# Side-chain edits in a minibinder against ribosomal protein uL14c

The target is large ribosomal subunit protein uL14c.

Target sequence: MIQPQTHLNVADNSGARELMCIRILGASNRRYAYIGDIVVAVIKQAVPNTNLERSEVIRAVIVRTCKQLKRSNGIIIQYDDNAAVIIDQEGNPKGTRIFCAIARELRQLNFTKIVSLAPEVL

Starting binder: SSEAELARVMREFNYYLRRKGKFVPAIRIEPGGDPKKGLKAIKELFKEVMAREKAKEAARKAHQ

In silico complex, binder last:
Amino acid sequence: MIQPQTHLNVADNSGARELMCIRILGASNRRYAYIGDIVVAVIKQAVPNTNLERSEVIRAVIVRTCKQLKRSNGIIIQYDDNAAVIIDQEGNPKGTRIFCAIARELRQLNFTKIVSLAPEVL
Amino acid sequence: SSEAELARVMREFNYYLRRKGKFVPAIRIEPGGDPKKGLKAIKELFKEVMAREKAKEAARKAHQ
């Protein structure tokens, strides 16, 4: 379950490698973030010589989760990690490439720019 | 039987996904459900995944 203090892999080439969730944007009583939720997170690890630095606070969209995803067609999907893509305030991805698979639900939630950059959408 | 075919298709699809590298999902069918519905759902997903891969291959070749 993704919640404050949960560590997230960065699934893009924005310059960050690892985030820690600080809080979940949206509904005031939510305890967990799911696919397509936007979180405020702090960068815990970053690639040297990029625009992003450790301890910087950013926004990110959840694109993979270890929680089982039950779909209406009877398929259950479970990823190996919790991962996010870093976005700006307008919701645009900061990176130009996404690594590994991301959840299909993102297309229905109107994250079409992110989906277009992904190698696999499951 | 539908159950045997479902098991075969699931094995093939999960094997394909494992070859794609890290952080690939595990895919299962909800327990206790209709194997025929499960087979249809997984075949549709596999078809979509393969179609996306074929489209990427075609795009790369167009840049030769």
């Amino acid at each position: 379950m993704i919640q404050p203090q949960t560590h997230l892999n960065v699934a893009d080439n924005s310059g960050a490698r690892e985030l820690m969730c600080i809080r979940i944007l949206g509904a005031s009583n939510r305890r967990y973030a799911y696919i397509g939720d936007i979180v405020v997170a702090v960068i815990k690890q970053a690639v040297p010589n990029t625009n992003l630095e450790r301890s910087e606070v950013i926004r990110a969209v959840i694109v993979r989760t270890c929680k089982q995803l039950k779909r209406s067609n009877g398929i259950i999907i479970q990823y190996d990690d919790n991962a996010a893509v870093i976005i700006d305030q307008e919701g645009n991805p900061k990176g130009t490439r996404i690594f590994c698979a991301i959840a299909r639900e993102l297309r229905q939630l109107n994250f079409t720019k992110i989906v277009s950059l992904a190698p696999e959408v499951l | 039987s539908s159950e045997a075919e479902l098991a075969r298709v699931m094995r093939e699809f999960n094997y394909y996904l494992r070859r794609k590298g890290k952080f690939v999902p595990a895919i299962r069918i909800e327990p206790g459900g209709d194997p025929k519905k499960g087979l249809k759902a997984i075949k549709e997903l596999f078809k979509e995944v393969m179609a996306r891969e074929k489209a990427k291959e075609a795009a790369r070749k167009a840049h030769q």

All structures and binding outcomes here come from computed predictions, not from measurements.

## The strand and the helices on either side

After P25K, the binder is predicted to hold the target more tightly than the starting design does. Pro25, in the binder's strand, lies against target Ile77, Tyr79 and Leu122. Lys25 instead touches target Gln78 and Asp80 and makes a backbone hydrogen bond with Gln78. Binder Phe23 gains a backbone bond with Asp80, while at target Glu120, binder Lys20 loses its salt bridge and Lys22 comes into contact.

Proline has no backbone NH to donate, so removing it probably lets the strand pair more fully with the target's strand. This mutant becomes the best design so far.

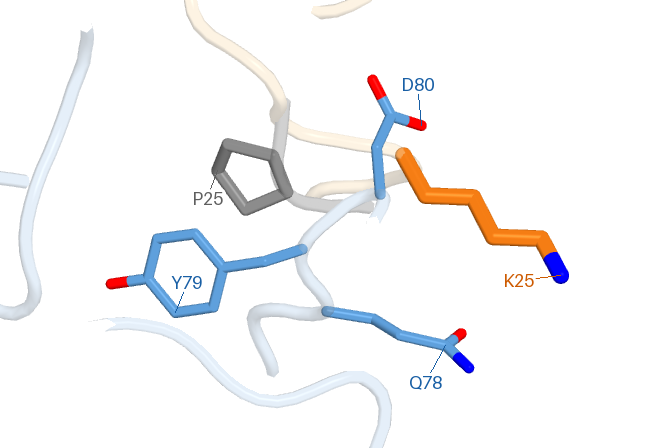
P25K beside target Gln78, Tyr79 and Asp80, with the old binder laid onto the new pose, the old side chain in gray, the new one in orange and target residues in blue. These views use one predicted model apiece and draw its polar contacts as dashes; the discussion ignores those that don't recur across predictions.

The L17F mutant's modelled binding falls short of the best design so far. Leu17, in the binder's first helix, only grazes target Leu122, whereas phenylalanine rests against it. Binder Lys25 also reaches target Tyr79, but binder Val24 loses target Ile77, and binder Ile29 and Leu45 both lose target Ile75. Making room for the ring may disturb packing farther along the interface, and the edit is dropped.

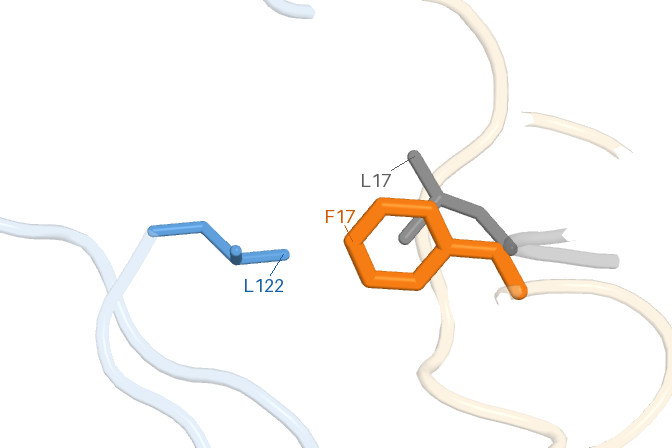
L17F with target Leu122.

Predicted affinity for I27W is compromised. Ile27, in the binder's strand, makes a hydrophobic contact with target Ile77. With tryptophan there, the binder cannot be placed reliably, so there are no new contacts to read. The likely problem is an indole too large for the space between the two proteins. Ile27 stays.

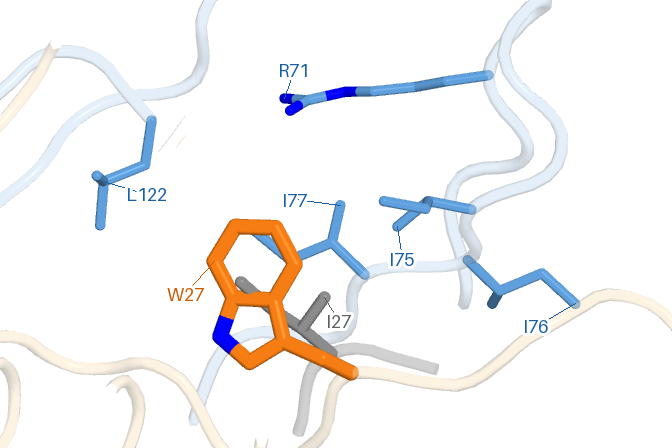
I27W among target Arg71, Ile75, Ile76, Ile77 and Leu122.

A62K has essentially no effect on computed binding. Position 62 is near the end of the binder's second helix, where neither alanine nor lysine keeps a contact with the target. Binder Leu45 loses its contact with target Ile75, apparently at little cost. The edit is not kept.

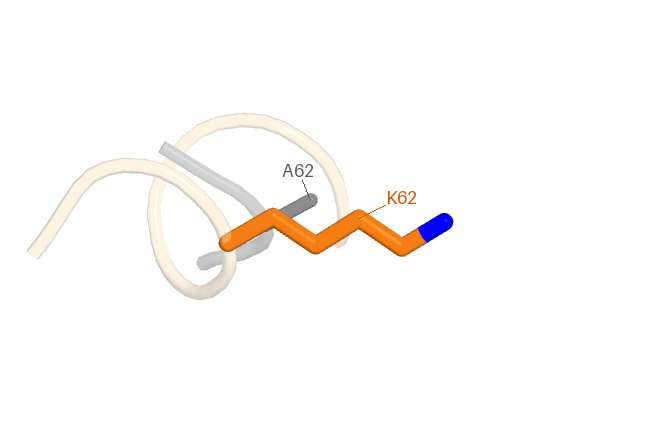
A62K, with no target residue close enough to draw.

According to the prediction, F23R+A41Y binds about as well as the best design so far. Phe23, in the loop before the binder's strand, touches target Arg64, Asp80, Asp81 and Cys100. Arginine keeps the backbone bond with Asp80 and forms salt bridges with both aspartates, but it also brings a positive charge close to Arg64.

In the second helix, Ala41 touches target Asn73 and Ile75, while Tyr41 touches only Ile75. Binder Leu45 trades target Ile75 for Leu122, and binder Val49 meets target Glu120. Gains and losses may cancel, though the two edits cannot be judged separately. Neither is carried forward.

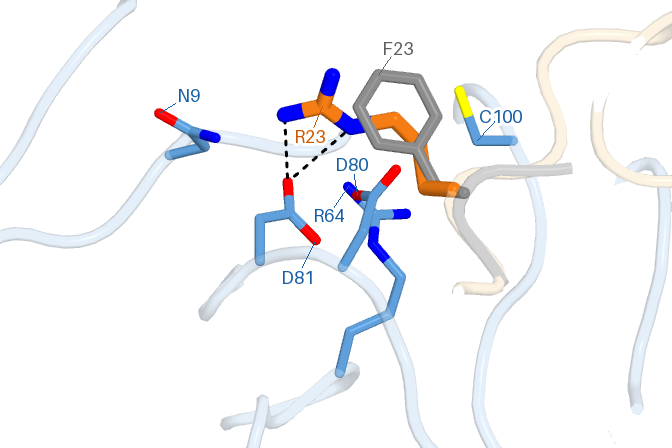
F23R with target Asn9, Arg64, Asp80, Asp81 and Cys100.

## The N-terminus, the second helix and the end of the strand

With S1G, the binder is expected to hold on about as tightly as the best design so far. Neither serine nor glycine has a lasting target contact at the binder's N-terminus, so there is little for the edit to change. Binder Val24 loses its contact with target Leu122 without an evident penalty. Ser1 stays.

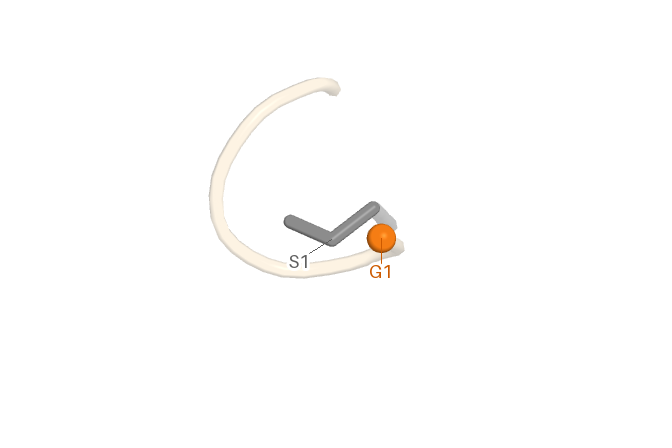
S1G, with no target residue near enough to be shown.

The V49K mutant underperforms the best design so far in predicted binding. Val49, in the binder's second helix, lies just within reach of target Glu120 and Leu122. Lysine might look like a partner for that glutamate, but the mutant has no dependable bound structure. A long, charged side chain may be hard to accommodate beside Leu122, or it may upset the binder's own packing. The edit is dropped.

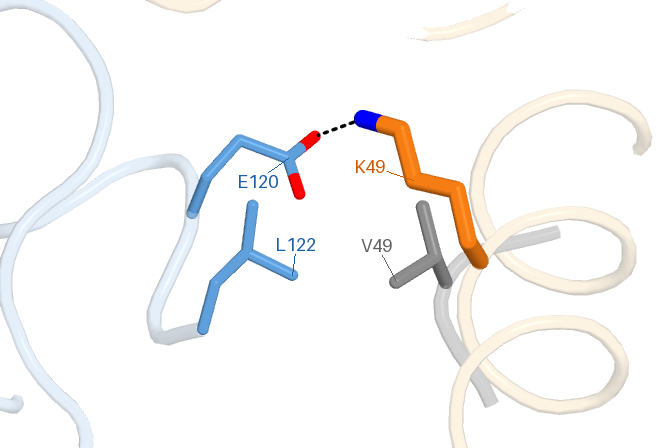
V49K near target Glu120 and Leu122.

Computed affinity for I29L is essentially unaltered. Ile29, at the end of the binder's strand, lies against target Ile75, and leucine does the same. The two side chains match in size and hydrophobicity, and this contact seems indifferent to where they branch. The design keeps Ile29.

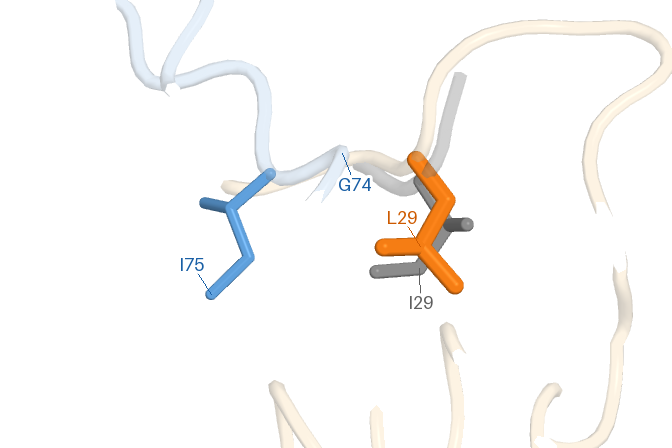
I29L beside target Gly74 and Ile75.

V49R is predicted to be unfavorable for binding. Valine's light contact with target Glu120 and Leu122 again gives way to a complex too uncertain to interpret. Arginine and lysine are both long and positive, so these mutants cannot separate size from charge, but together they suggest that a compact nonpolar residue suits this part of the helix. Val49 stays.

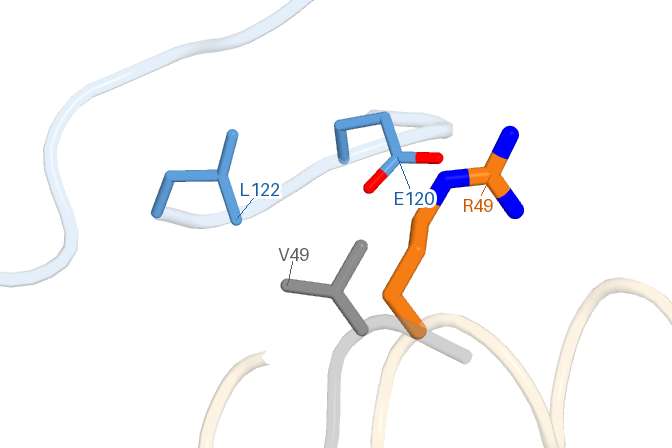
V49R near target Glu120 and Leu122.

## The first helix, the strand and the loop after it

The prediction has R18K+P31W binding much like the best design so far. Arg18, in the binder's first helix, forms a salt bridge with target Asp80, while the shorter lysine keeps no target contact. Pro31, in the loop after the strand, brushes target Ile76, and tryptophan finds no steady partner despite its size. Either the bridge matters little in this design or Trp31 compensates in a way the contacts don't show. Neither edit is kept.

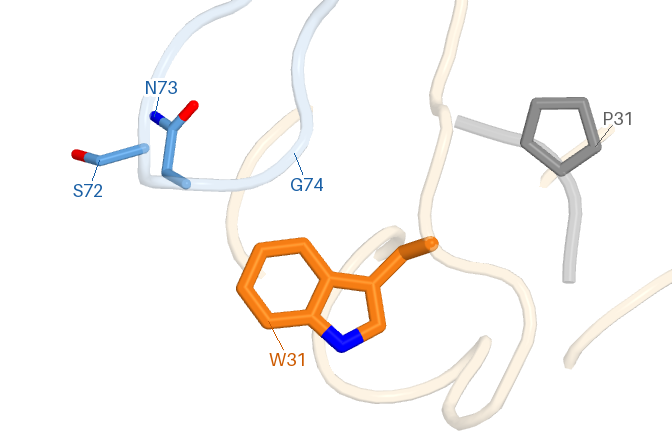
P31W near target Ser72, Asn73 and Gly74, with the old binder laid onto the new pose.

After K25Q, the modelled hold on the target is about the same as in the best design so far. Like lysine, glutamine makes the backbone bond with target Gln78 and touches Gln78 and Asp80. It adds a backbone hydrogen bond to Asp80, while binder Val24 loses target Leu122. The positive charge therefore looks dispensable, which supports the idea that P25K helps through the backbone. Lys25 stays.

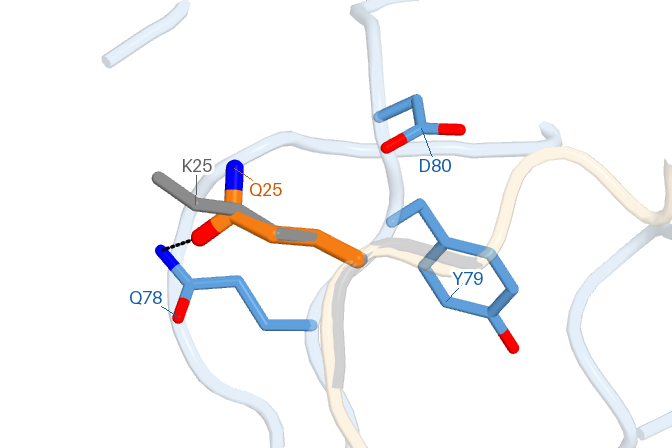
K25Q with target Gln78, Tyr79 and Asp80.

Predicted binding of V24L+K25L trails the best design so far. In the binder's strand, Val24 sits against target Ile77, Tyr79 and Leu122, the patch that Pro25 covers in the starting design, and Lys25 pairs with target Gln78. The double mutant yields no trustworthy arrangement on the target. Leucine may fit that patch less well than the smaller, strand-favoring valine, or it may be a poor neighbor for target Asp80 at position 25. Either edit could be responsible, and both are dropped.

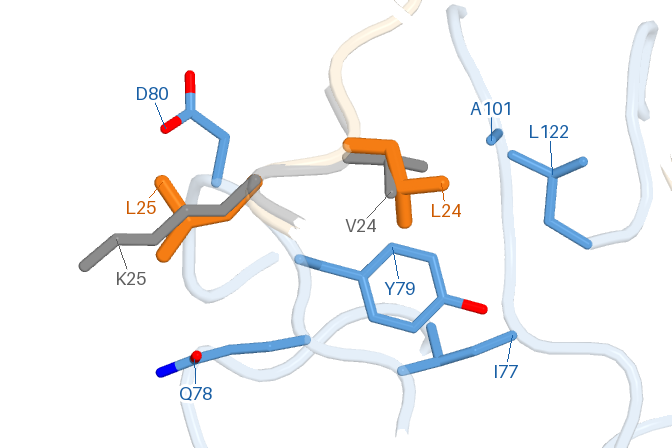
V24L+K25L with target Ile77, Gln78, Tyr79, Asp80, Ala101 and Leu122.

Predicted affinity for L17N is greatly improved. Asparagine, like leucine, only skims target Leu122 from the binder's first helix. Binder Lys25 gains a contact with target Tyr79, but that also happens with L17F, so the contacts don't explain the gain. One possibility is that a small polar residue lets the helix settle in a way that larger hydrophobic ones do not. The best design so far is now P25K+L17N.

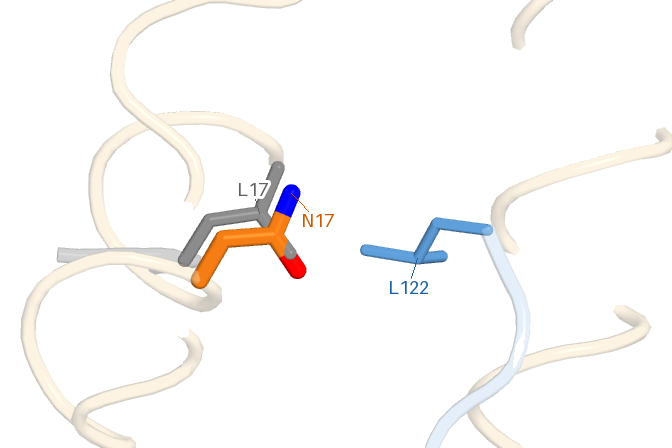
L17N with target Leu122.

R18K, made alone on this new background, is strongly unfavorable for computed binding. Once again, binder Arg18 has a salt bridge with target Asp80 that lysine does not replace. This time binder Ile29 and Leu45 also lose target Ile75, and binder Val49 loses target Leu122, although binder Ile42 picks up Ile75.

Arginine's longer reach and broad guanidinium group may help hold the binder in position. Since R18K+P31W loses the same bridge with little effect, the cost seems to depend on the rest of the binder, whether through position 17 or position 31. Arg18 stays.

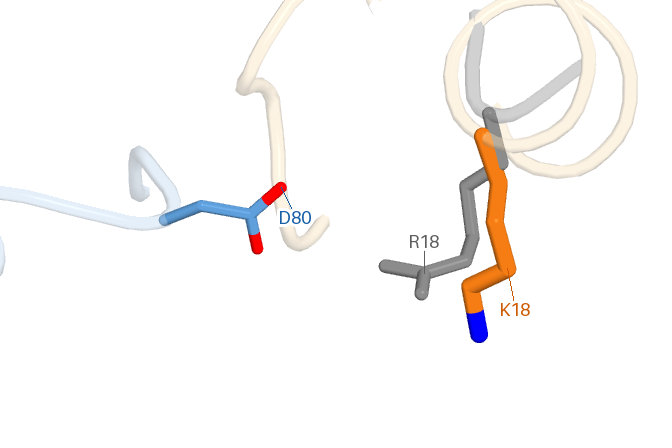
R18K with target Asp80.

## Along the strand and beside the target's C-terminal tail

According to the prediction, I27V+K56M binds far better than the best design so far. In the binder's strand, Val27 keeps isoleucine's contact with target Ile77 using a smaller side chain. In the second helix, Lys56 has a hydrogen bond to the backbone of target Pro119 and a salt bridge with Glu120, and methionine exchanges these for nonpolar packing against Pro119.

Nearby, binder Arg52 gains a hydrogen bond to the backbone of target Val115 and a contact with Val121, and binder Glu53 meets target Glu120. In return, binder Lys22 loses a salt bridge with Glu120, and binder Phe23 and Val24 lose their packing against target Asp80 and Ile77, respectively. The second helix seems to sit more snugly along the target's tail, but neither edit can take the credit alone. Both are carried forward.

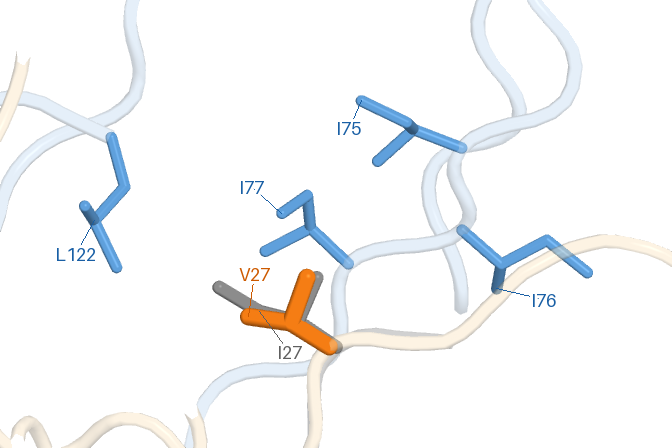
I27V among target Ile75, Ile76, Ile77 and Leu122.

After A26S+E30Y, the binder is expected to hold the target far more loosely than the best design so far does. In the strand, Ser26 keeps alanine's backbone bond with target Gln78. In the following loop, Tyr30 keeps glutamate's backbone bond with target Gly74 and its contact with Ile76. It also lies against target Lys70, Gly74 and Ile75 and hydrogen bonds to the backbone of Arg71.

Binder Val24 regains target Ile77, while binder Ile29 loses target Ile75 and binder Glu53 loses its packing against target Glu120. These contacts don't account for so large a drop. Removing a negative charge near target Lys70 and Arg71 could contribute, as could the serine. Both edits are dropped.

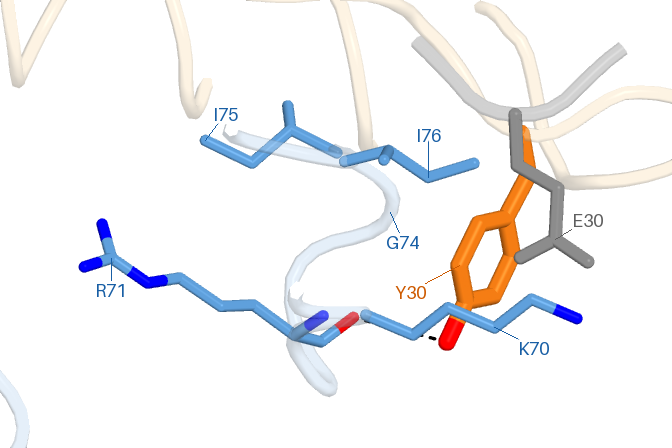
E30Y with target Lys70, Arg71, Gly74, Ile75 and Ile76.

## The whole interface

The best design overall is L17N+P25K+I27V+K56M, which is predicted to bind far better than the start and has a confidently modelled interface.

Its sequence: SSEAELARVMREFNYYNRRKGKFVKAVRIEPGGDPKKGLKAIKELFKEVMAREKAMEAARKAHQ

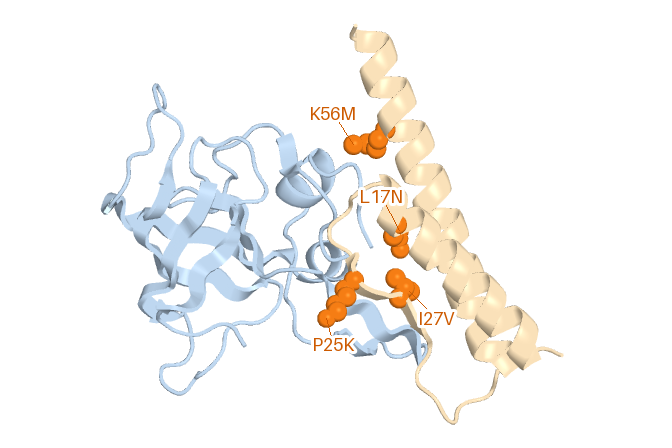
The whole final complex, with the target in pale blue, the binder in pale orange and side chains that differ from the start as orange spheres.

The predictions favor a binder that pairs its backbone with the target's strand and adjoining loops, using positions 23, 25, 26, 28 and 30 to bond with target Asp80, Gln78, Ile76 and Gly74. Position 25 appears to need a free backbone NH, and lysine and glutamine serve about equally. Beside this pairing, modest aliphatic side chains cover the target's hydrophobic residues: binder Val24 on Tyr79 and Leu122, Val27 on Ile77, and isoleucine or leucine at 29 on Ile75.

The binder's second helix adds Ala41 and Leu45 against target Ile75, Val49 against target Leu122, and a salt bridge from Glu48 to target Arg104. Binder Arg52 bonds to the target backbone at Val115 and Ala118, and Met56, favored together with Val27, covers target Pro119. In the first helix, the predictions prefer a small polar asparagine at 17 and, alongside it, an arginine at 18 that reaches target Asp80.

They disfavor proline at 25, bulky aromatics at 17 or 27, and long positive side chains at 49, as well as the combinations V24L+K25L and A26S+E30Y. Extra contacts from a larger side chain are not enough to improve predicted binding here, so check what the rest of the interface gives up in exchange.